Engineer: The target is a plasmid stabilisation system protein from Flavobacteriales: MEVRWTEEAAKKLEDNLDFWIEKNKSNEYSLKIIQQVELVEKAISENPYFLANYIKSLNLYKRNFFNGKFSLLYEVIEEQGLIYIKLFRSNREKPID

The starting antibody Fv, numbered sequentially along each chain, is: VH: QVQLQESGPGLVKPSETLSLTCTVSGFSVKYQNWHWVRQAPGKGLEWLGVISSSRRTSYNTPFTSRLTISVDTSKNQFSLKLSSVTAADTAVYYCARELHFSFDHWGQGTLVTVSS VL: EIVLTQSPDFQSVTPKEKVTITCRASQSVGIRLHWYQQKPDQSPKLLIKHINMLESGIPSRFSGSGSGTDFTLTINSLEAEDAATYYCQQYGNNRWTFGQGTKLEIK

Structure prediction before any mutation:
């Protein structure tokens, strides 16, 4: 299935990468984050339901990655073969549900 | 496979509007971010602008007053209009798909010459 | 506005040599730096994403490195087919900008 990102989700990812670069004065952790995003995105594209929790209140699937440090929240549009990443989060934020 | 193809007039007169269309196949134009890039003969790549999946646009600063990018979902196309062209606008024009913040698919490019 | 300056503008190279191309940003771009290859009369082709992530199908002789404002594309053992112009690109602040390009020709 094809994976697509909303502008909001992409900006959240970008802001998180910038946060860690500034905090650590190094690209190293942010490079690990983006590598893990690519890996989890590939996994979601192959099976969007595996290792994902359905959040009924949002009608979204939640997939944790990078040792539970981050989550993607996404909608699955089966009839279009499309997965739409709506949120990227650091799991140190308030719980979604 | 995702494929992009530019089309439009190869010759445009000075002061007129340059108009190009990118036809997308293999994926819906609705769900992605679409870019225009140009390259003057013997010169480097110049980013012109983007239209996002939410229909927001961002244009490179020199073009903000002359450039319009739009999407036609019914034809699975997106388009460029550049008004008030001069000889400096002679270039090969590329359309491109953005995936994961990079341009992973490009059209073949189409040469547009601005000449009397 | 972020300006990317590549060095050198042009380099004549011999097959099997190691080739290094640099890209300097006018301010920090984080990891938002990509590399493209453009062969004569062809469209650009994505080589490397986010400093050092090789795009699928790109030979392992290509690699990227760098941080902050200084970035490097390396071709470990140049092949004749690598004669092309190489561009760095950044994507900050909802704007995409390219370096001016580095042309490699075979001696």
């Amino acid at each position: 299935m094809e994976v697509r990102w909303t502008e909001e989700a992409a900006k959240k990812l970008e802001d998180n990468l910038d946060f860690w670069i500034e905090k650590n004065k190094s690209n190293e952790y942010s490079l690990k984050i983006i590598q893990q995003v690519e890996l989890v995105e590939k996994a979601i594209s192959e099976n969007p339901y595996f290792l994902a929790n359905y959040i009924k209140s949002l009608n979204l699937y939640k997939r944790n990655f990078f040792n539970g440090k981050f989550s993607l929240l996404y909608e699955v549009i089966e009839e279009q073969g499309l997965i739409y990443i709506k949120l990227f989060r650091s799991n140190r934020e308030k719980p979604i549900d | 496979q995702v494929q992009l193809q530019e089309s439009g007039p190869g010759l445009v007169k000075p002061s007129e509007t340059l108009s190009l269309t990118c036809t997308v196949s293999g994926f819906s134009v609705k769900y992605q971010n679409w870019h225009w890039v140009r390259q003057a003969p013997g010169k480097g790549l110049e980013w012109l602008g983007v239209i996002s999946s939410s229909r927001r646009t961002s244009y490179n600063t020199p073009f903000t007053s002359r450039l319009t990018i739009s999407v036609d979902t019914s034809k699975n196309q997106f388009s460029l209009k550049l008004s008030s062209v001069t000889a400096a606008d002679t270039a090969v024009y590329y359309c491109a798909r953005e995936l994961h913040f990079s341009f992973d698919h490009w059209g073949q490019g189409t040469l547009v010459t601005v000449s009397s | 506005e972020i300006v990317l300056t590549q060095s050198p503008d042009f380099q004549s190279v011999t097959p099997k040599e190691k080739v290094t191309i640099t890209c300097r940003a006018s301010q920090s771009v984080g990891i938002r730096l990509h590399w493209y290859q453009q062969k004569p009369d062809q469209s650009p082709k994505l080589l490397i994403k986010h400093i050092n992530m090789l795009e699928s199908g790109i030979p392992s002789r290509f690699s990227g490195s760098g941080s902050g404002t200084d970035f490097t594309l390396t071709i470990n053992s140049l092949e004749a087919e690598d004669a092309a112009t190489y561009y760095c690109q950044q994507y900050g602040n909802n704007r995409w900008t390219f370096g001016q390009g580095t042309k490699l020709e075979i001696k």

Analyst: All structures and outcomes here are computed predictions, not measurements.

Engineer: Does VL Ile31Lys with VL Met53Tyr weaken binding?

Analyst: Yes, predicted binding falls sharply. In the template, VL Ile31 lies against target Leu17, Ile21 and Leu31, and VL Met53 against target Ile34, Gln35 and Glu38. The variant cannot be placed reliably. A charge among those hydrophobic residues may be costly, but either mutation could be responsible.

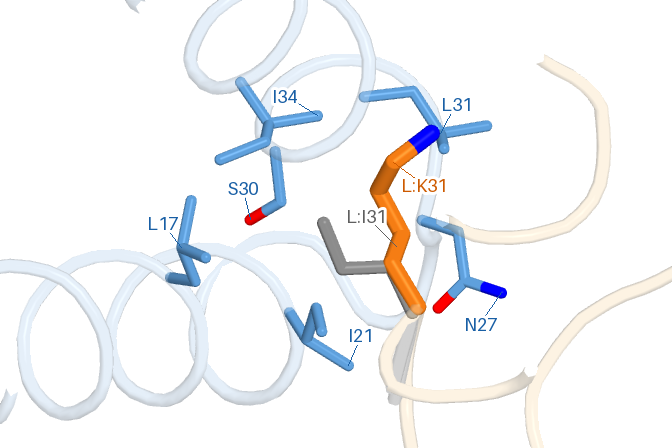
VL Ile31Lys overlaid on the template's pose near target Leu17, Ile21 and Leu31, with the old side chain gray, the new orange and target residues blue. The close-ups each come from a single predicted structure, whose polar contacts are dashed; the text goes by what most predictions agree on, which may be fewer bonds.

Engineer: Should I expect VL Ile31Arg with VL Ile51Val to boost binding?

Analyst: No, expect a decline. Again the pose is uncertain. VL Ile51 only grazes target Asn27 in the template, so I suspect the charge at VL 31, though the mutations aren't separated.

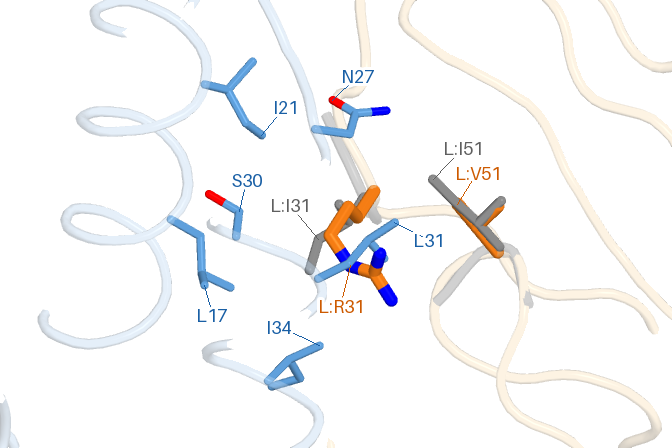
VL Ile31Arg and Ile51Val overlaid on the template's pose near target Leu17, Ile21 and Asn27.

Engineer: Is the interaction likely to be reinforced by VL Arg32Tyr?

Analyst: Yes, greatly, in the prediction, and this becomes the template. Arginine forms salt bridges with target Glu14 and Asp18. Tyrosine hydrogen-bonds to Asp18 and rests against it and Leu17, so a ring that both packs and bonds may suit this helix better. VL Tyr91 also gains a hydrogen bond to target Glu14, while VH Tyr31 loses its backbone bond to target Arg4.

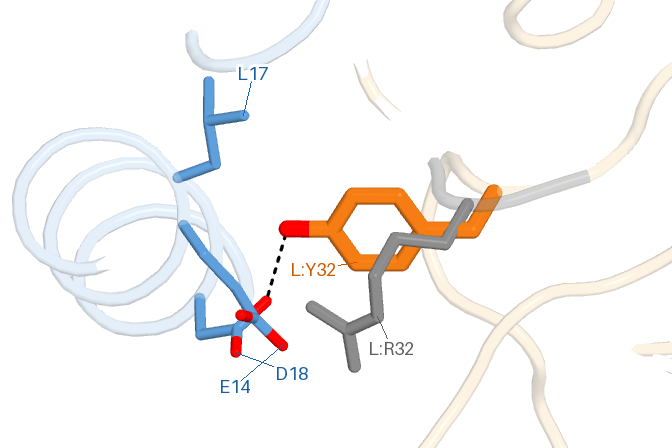
VL Arg32Tyr with target Glu14, Leu17 and Asp18.

Engineer: After VL Ile31Ser, does the antibody bind more or less avidly?

Analyst: Far less avidly, the predictions say. Isoleucine fits against target Leu17, Ile21, Leu31 and Ile34, whereas serine only brushes the first three. It is probably too small and polar to cover this patch.

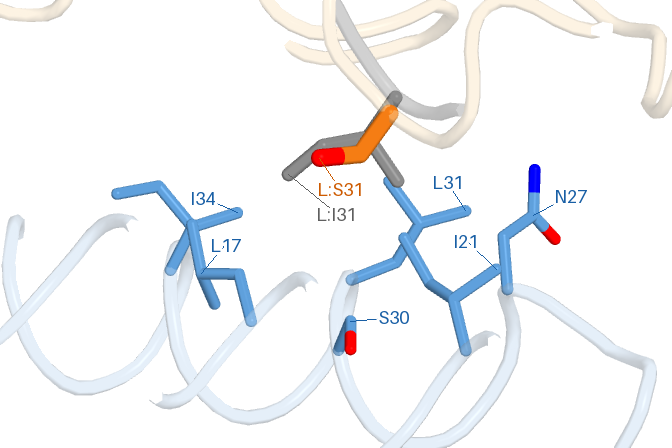
VL Ile31Ser with target Leu17, Ile21, Leu31 and Ile34.

Engineer: Does VH Phe101Trp weaken binding?

Analyst: No, it strengthens predicted binding greatly and joins the template. Phenylalanine contacts target Glu14, while the larger indole also spans Leu13 and Leu17, probably burying more hydrophobic surface. VL Tyr32 gives up its own contact with target Leu17.

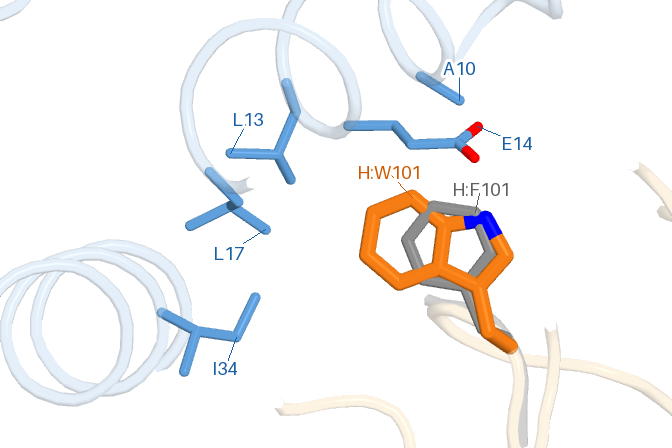
VH Phe101Trp with target Leu13, Glu14 and Leu17.

Engineer: Should I expect a boost from VH His100Ile with VL Tyr91Ser?

Analyst: No, expect a steep decline. Isoleucine still touches target Trp5 but lacks histidine's hydrogen bond to Glu41. Serine loses tyrosine's packing and hydrogen bond with target Glu14. Both glutamates lose a partner, and either loss could matter.

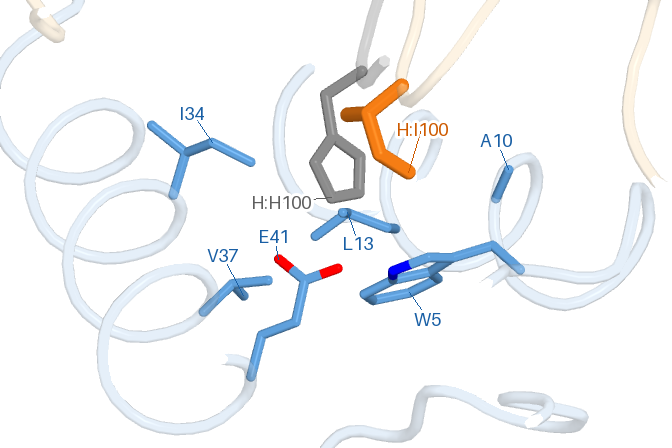
VH His100Ile with target Trp5, Ile34 and Glu41.

Engineer: Are VH Glu98Asp and VL Gly92Arg likely to reinforce the interaction?

Analyst: Yes, it is predicted to strengthen, and both enter the template. Neither old residue holds a steady target contact. Now VH Asp98 makes a backbone hydrogen bond to target Arg4, and VL Arg92 forms salt bridges with target Glu14 and Asp18. Pairing those acids plausibly helps, but the credit can't be divided.

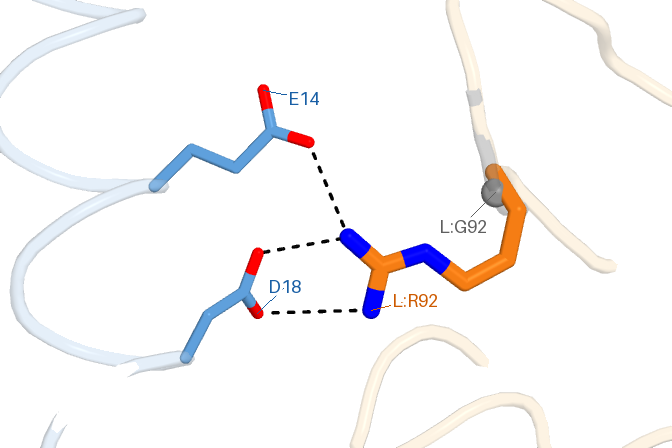
VL Gly92Arg with target Glu14 and Asp18.

Engineer: After VL Tyr32Arg and VL Met53Gln, is binding more or less avid?

Analyst: Much less avid, as modelled. Arginine replaces tyrosine's hydrogen bonds to target Asp18 and the Glu14 backbone with salt bridges, and VH Trp101 loses contact with target Leu17. Glutamine keeps methionine's contacts with target Ile34 and Gln35, but not Glu38. The earlier single mutation points to VL 32, though glutamine may contribute.

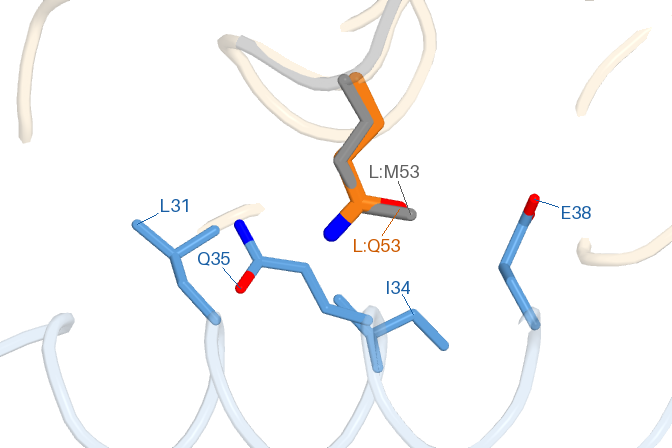
VL Met53Gln with target Ile34, Gln35 and Glu38.

Engineer: Does VH Arg97Asp weaken binding?

Analyst: No, predicted binding looks unaffected, and the template stays. Arginine pairs with target Glu2 but sits near the like charge of target Arg4. Aspartate pairs with Arg4 instead, so one salt bridge may simply substitute for another.

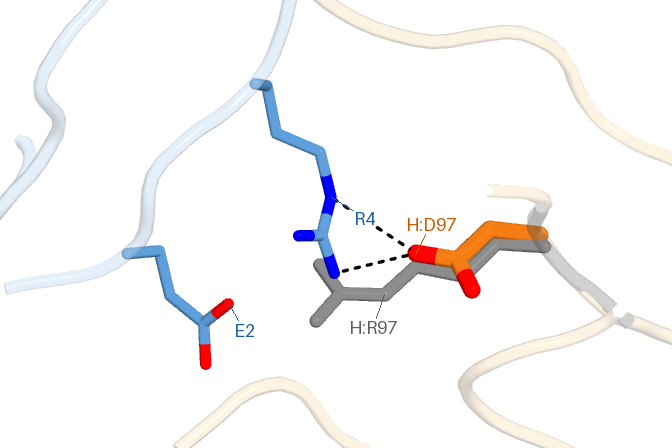
VH Arg97Asp with target Glu2 and Arg4.

Engineer: Should I expect VH Trp101Leu with VL Tyr32Ala to boost binding?

Analyst: No, expect a large drop. Tryptophan's packing against target Leu13, Glu14 and Leu17 disappears, as do tyrosine's hydrogen bonds. Neither smaller replacement keeps a steady contact, and the pose shifts, suggesting that the rings together help seat the antibody.

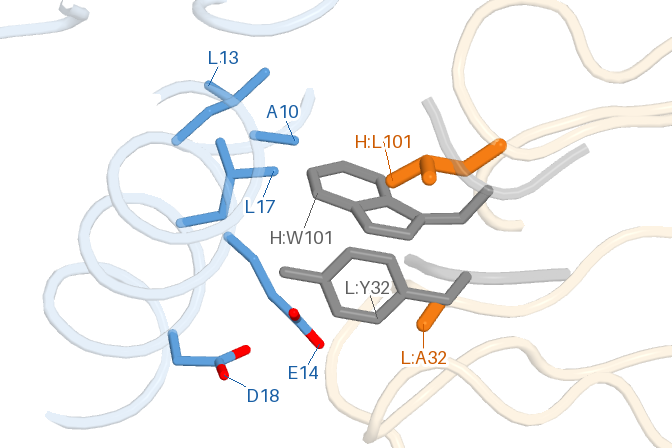
VH Trp101Leu and VL Tyr32Ala with target Leu13, Glu14, Leu17 and Asp18.

Engineer: Is the interaction likely to be reinforced by VH Leu99Phe?

Analyst: No, it is predicted to stay much as it is. Leucine touches target Arg4, and phenylalanine adds Trp5 and Glu41. However, VH His100 stops packing against target Glu41 and VH Asp104 loses its salt bridge to target Arg4, perhaps cancelling the gain.

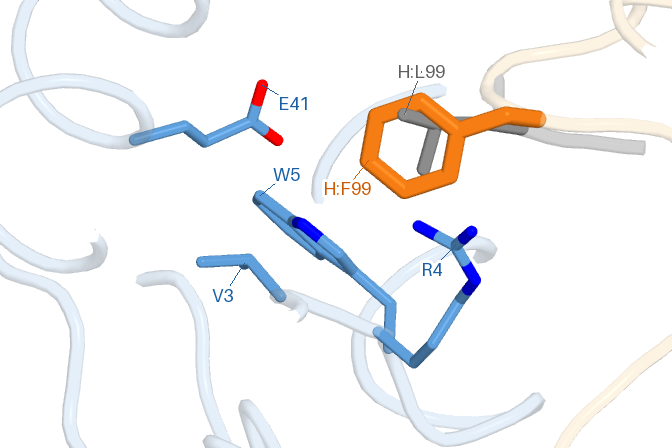
VH Leu99Phe with target Arg4, Trp5 and Glu41.

Engineer: After VH Leu99Lys, does it bind more or less avidly?

Analyst: Apparently neither; computed binding looks unchanged, so leucine stays. Lysine trades packing against target Arg4 for a salt bridge with Glu41, while VH Asp104 again loses its bridge. The exchange seems roughly even.

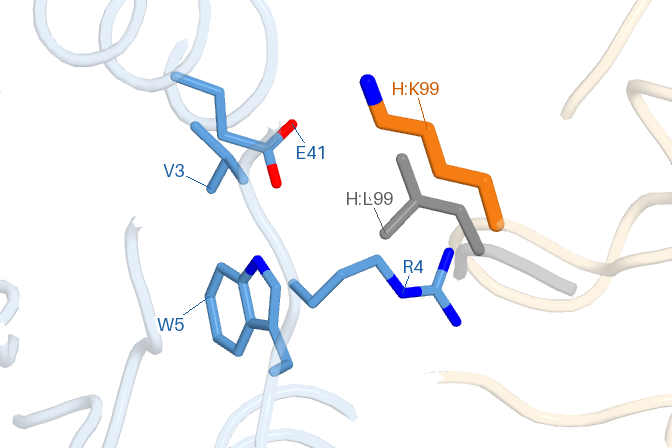
VH Leu99Lys with target Arg4, Trp5 and Glu41.

Engineer: Does VH Gln32Glu with VL Tyr32Lys weaken binding?

Analyst: Yes, it is predicted to. Glutamate keeps glutamine's contact with target Arg4 and adds a salt bridge, while lysine bridges to target Glu14 and Asp18. Yet tyrosine's hydrogen bonds go, and VH Trp101 loses target Leu17. As with arginine, charge seems a poor substitute for the ring, though neither mutation is isolated.

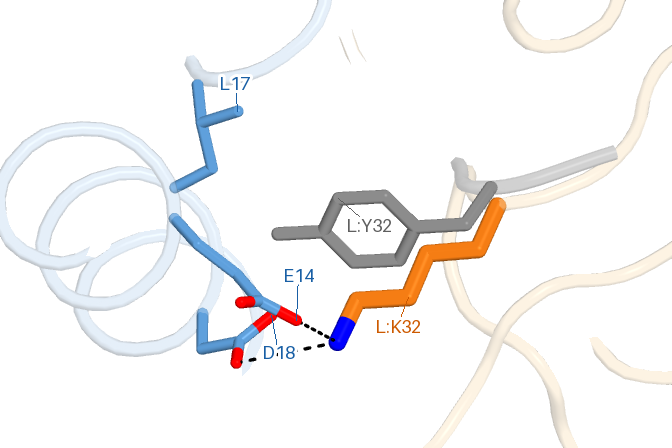
VL Tyr32Lys with target Glu14, Leu17 and Asp18.

Engineer: Should I expect VH Tyr31Phe to boost binding?

Analyst: No, expect no real change. Both rings lie against target Ile77, Leu82 and Tyr84, with phenylalanine also touching Gln80. The hydroxyl appears dispensable, though the template keeps it.

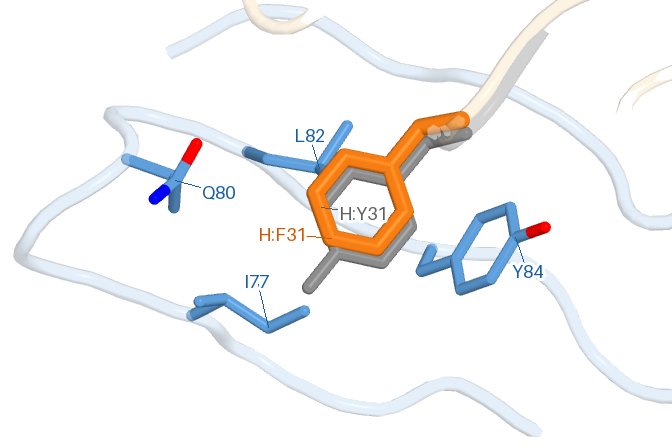
VH Tyr31Phe with target Ile77, Gln80, Leu82 and Tyr84.

Engineer: Is VL Met53His likely to reinforce the interaction?

Analyst: No, the prediction leaves it about level. Methionine's packing against target Ile34, Gln35 and Glu38 gives way to a hydrogen bond with Glu38, which may compensate.

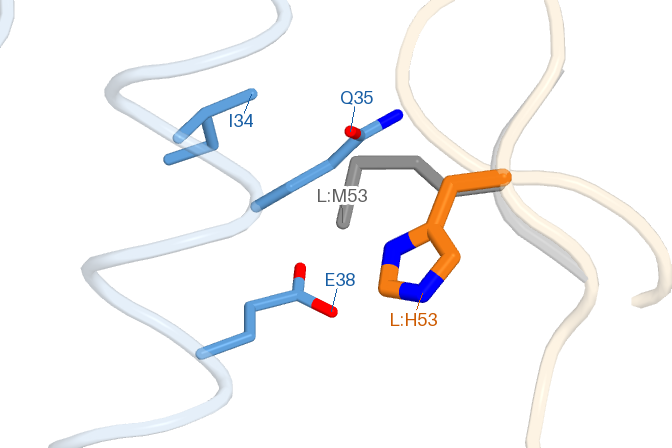
VL Met53His with target Ile34, Gln35 and Glu38.

Engineer: Which design ranks best overall?

Analyst: The template carrying VL Arg32Tyr, VL Gly92Arg, VH Glu98Asp and VH Phe101Trp. Its interface is confidently modelled, and its predicted binding is far better than the start's: VH: QVQLQESGPGLVKPSETLSLTCTVSGFSVKYQNWHWVRQAPGKGLEWLGVISSSRRTSYNTPFTSRLTISVDTSKNQFSLKLSSVTAADTAVYYCARDLHWSFDHWGQGTLVTVSS VL: EIVLTQSPDFQSVTPKEKVTITCRASQSVGIYLHWYQQKPDQSPKLLIKHINMLESGIPSRFSGSGSGTDFTLTINSLEAEDAATYYCQQYRNNRWTFGQGTKLEIK

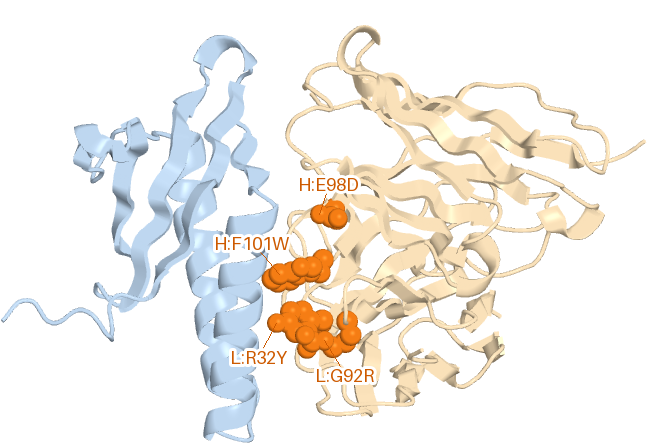
The final complex, with the target pale blue, the binder pale orange and side chains that differ from the start as orange spheres.

Engineer: What does this target want from a binder?

Analyst: The predictions favor covering its helical face with hydrophobic and aromatic side chains: isoleucine at VL 31 against target Leu17, Ile21 and Leu31, tryptophan at VH 101 across target Leu13 and Leu17, and tyrosine at VL 32 bonding to target Asp18.

On evidence from paired mutations, they also favor polar partners for the target's acids, namely VH His100, VL Tyr91 and VL Arg92, along with VH Asp98 beside target Arg4. VH 31, 97 and 99 and VL 53 tolerate some substitution.

They disfavor a small polar residue, and probably a positive charge, at VL 31, shrinking the rings at VH 101 and VL 32, and trading that tyrosine for salt bridges.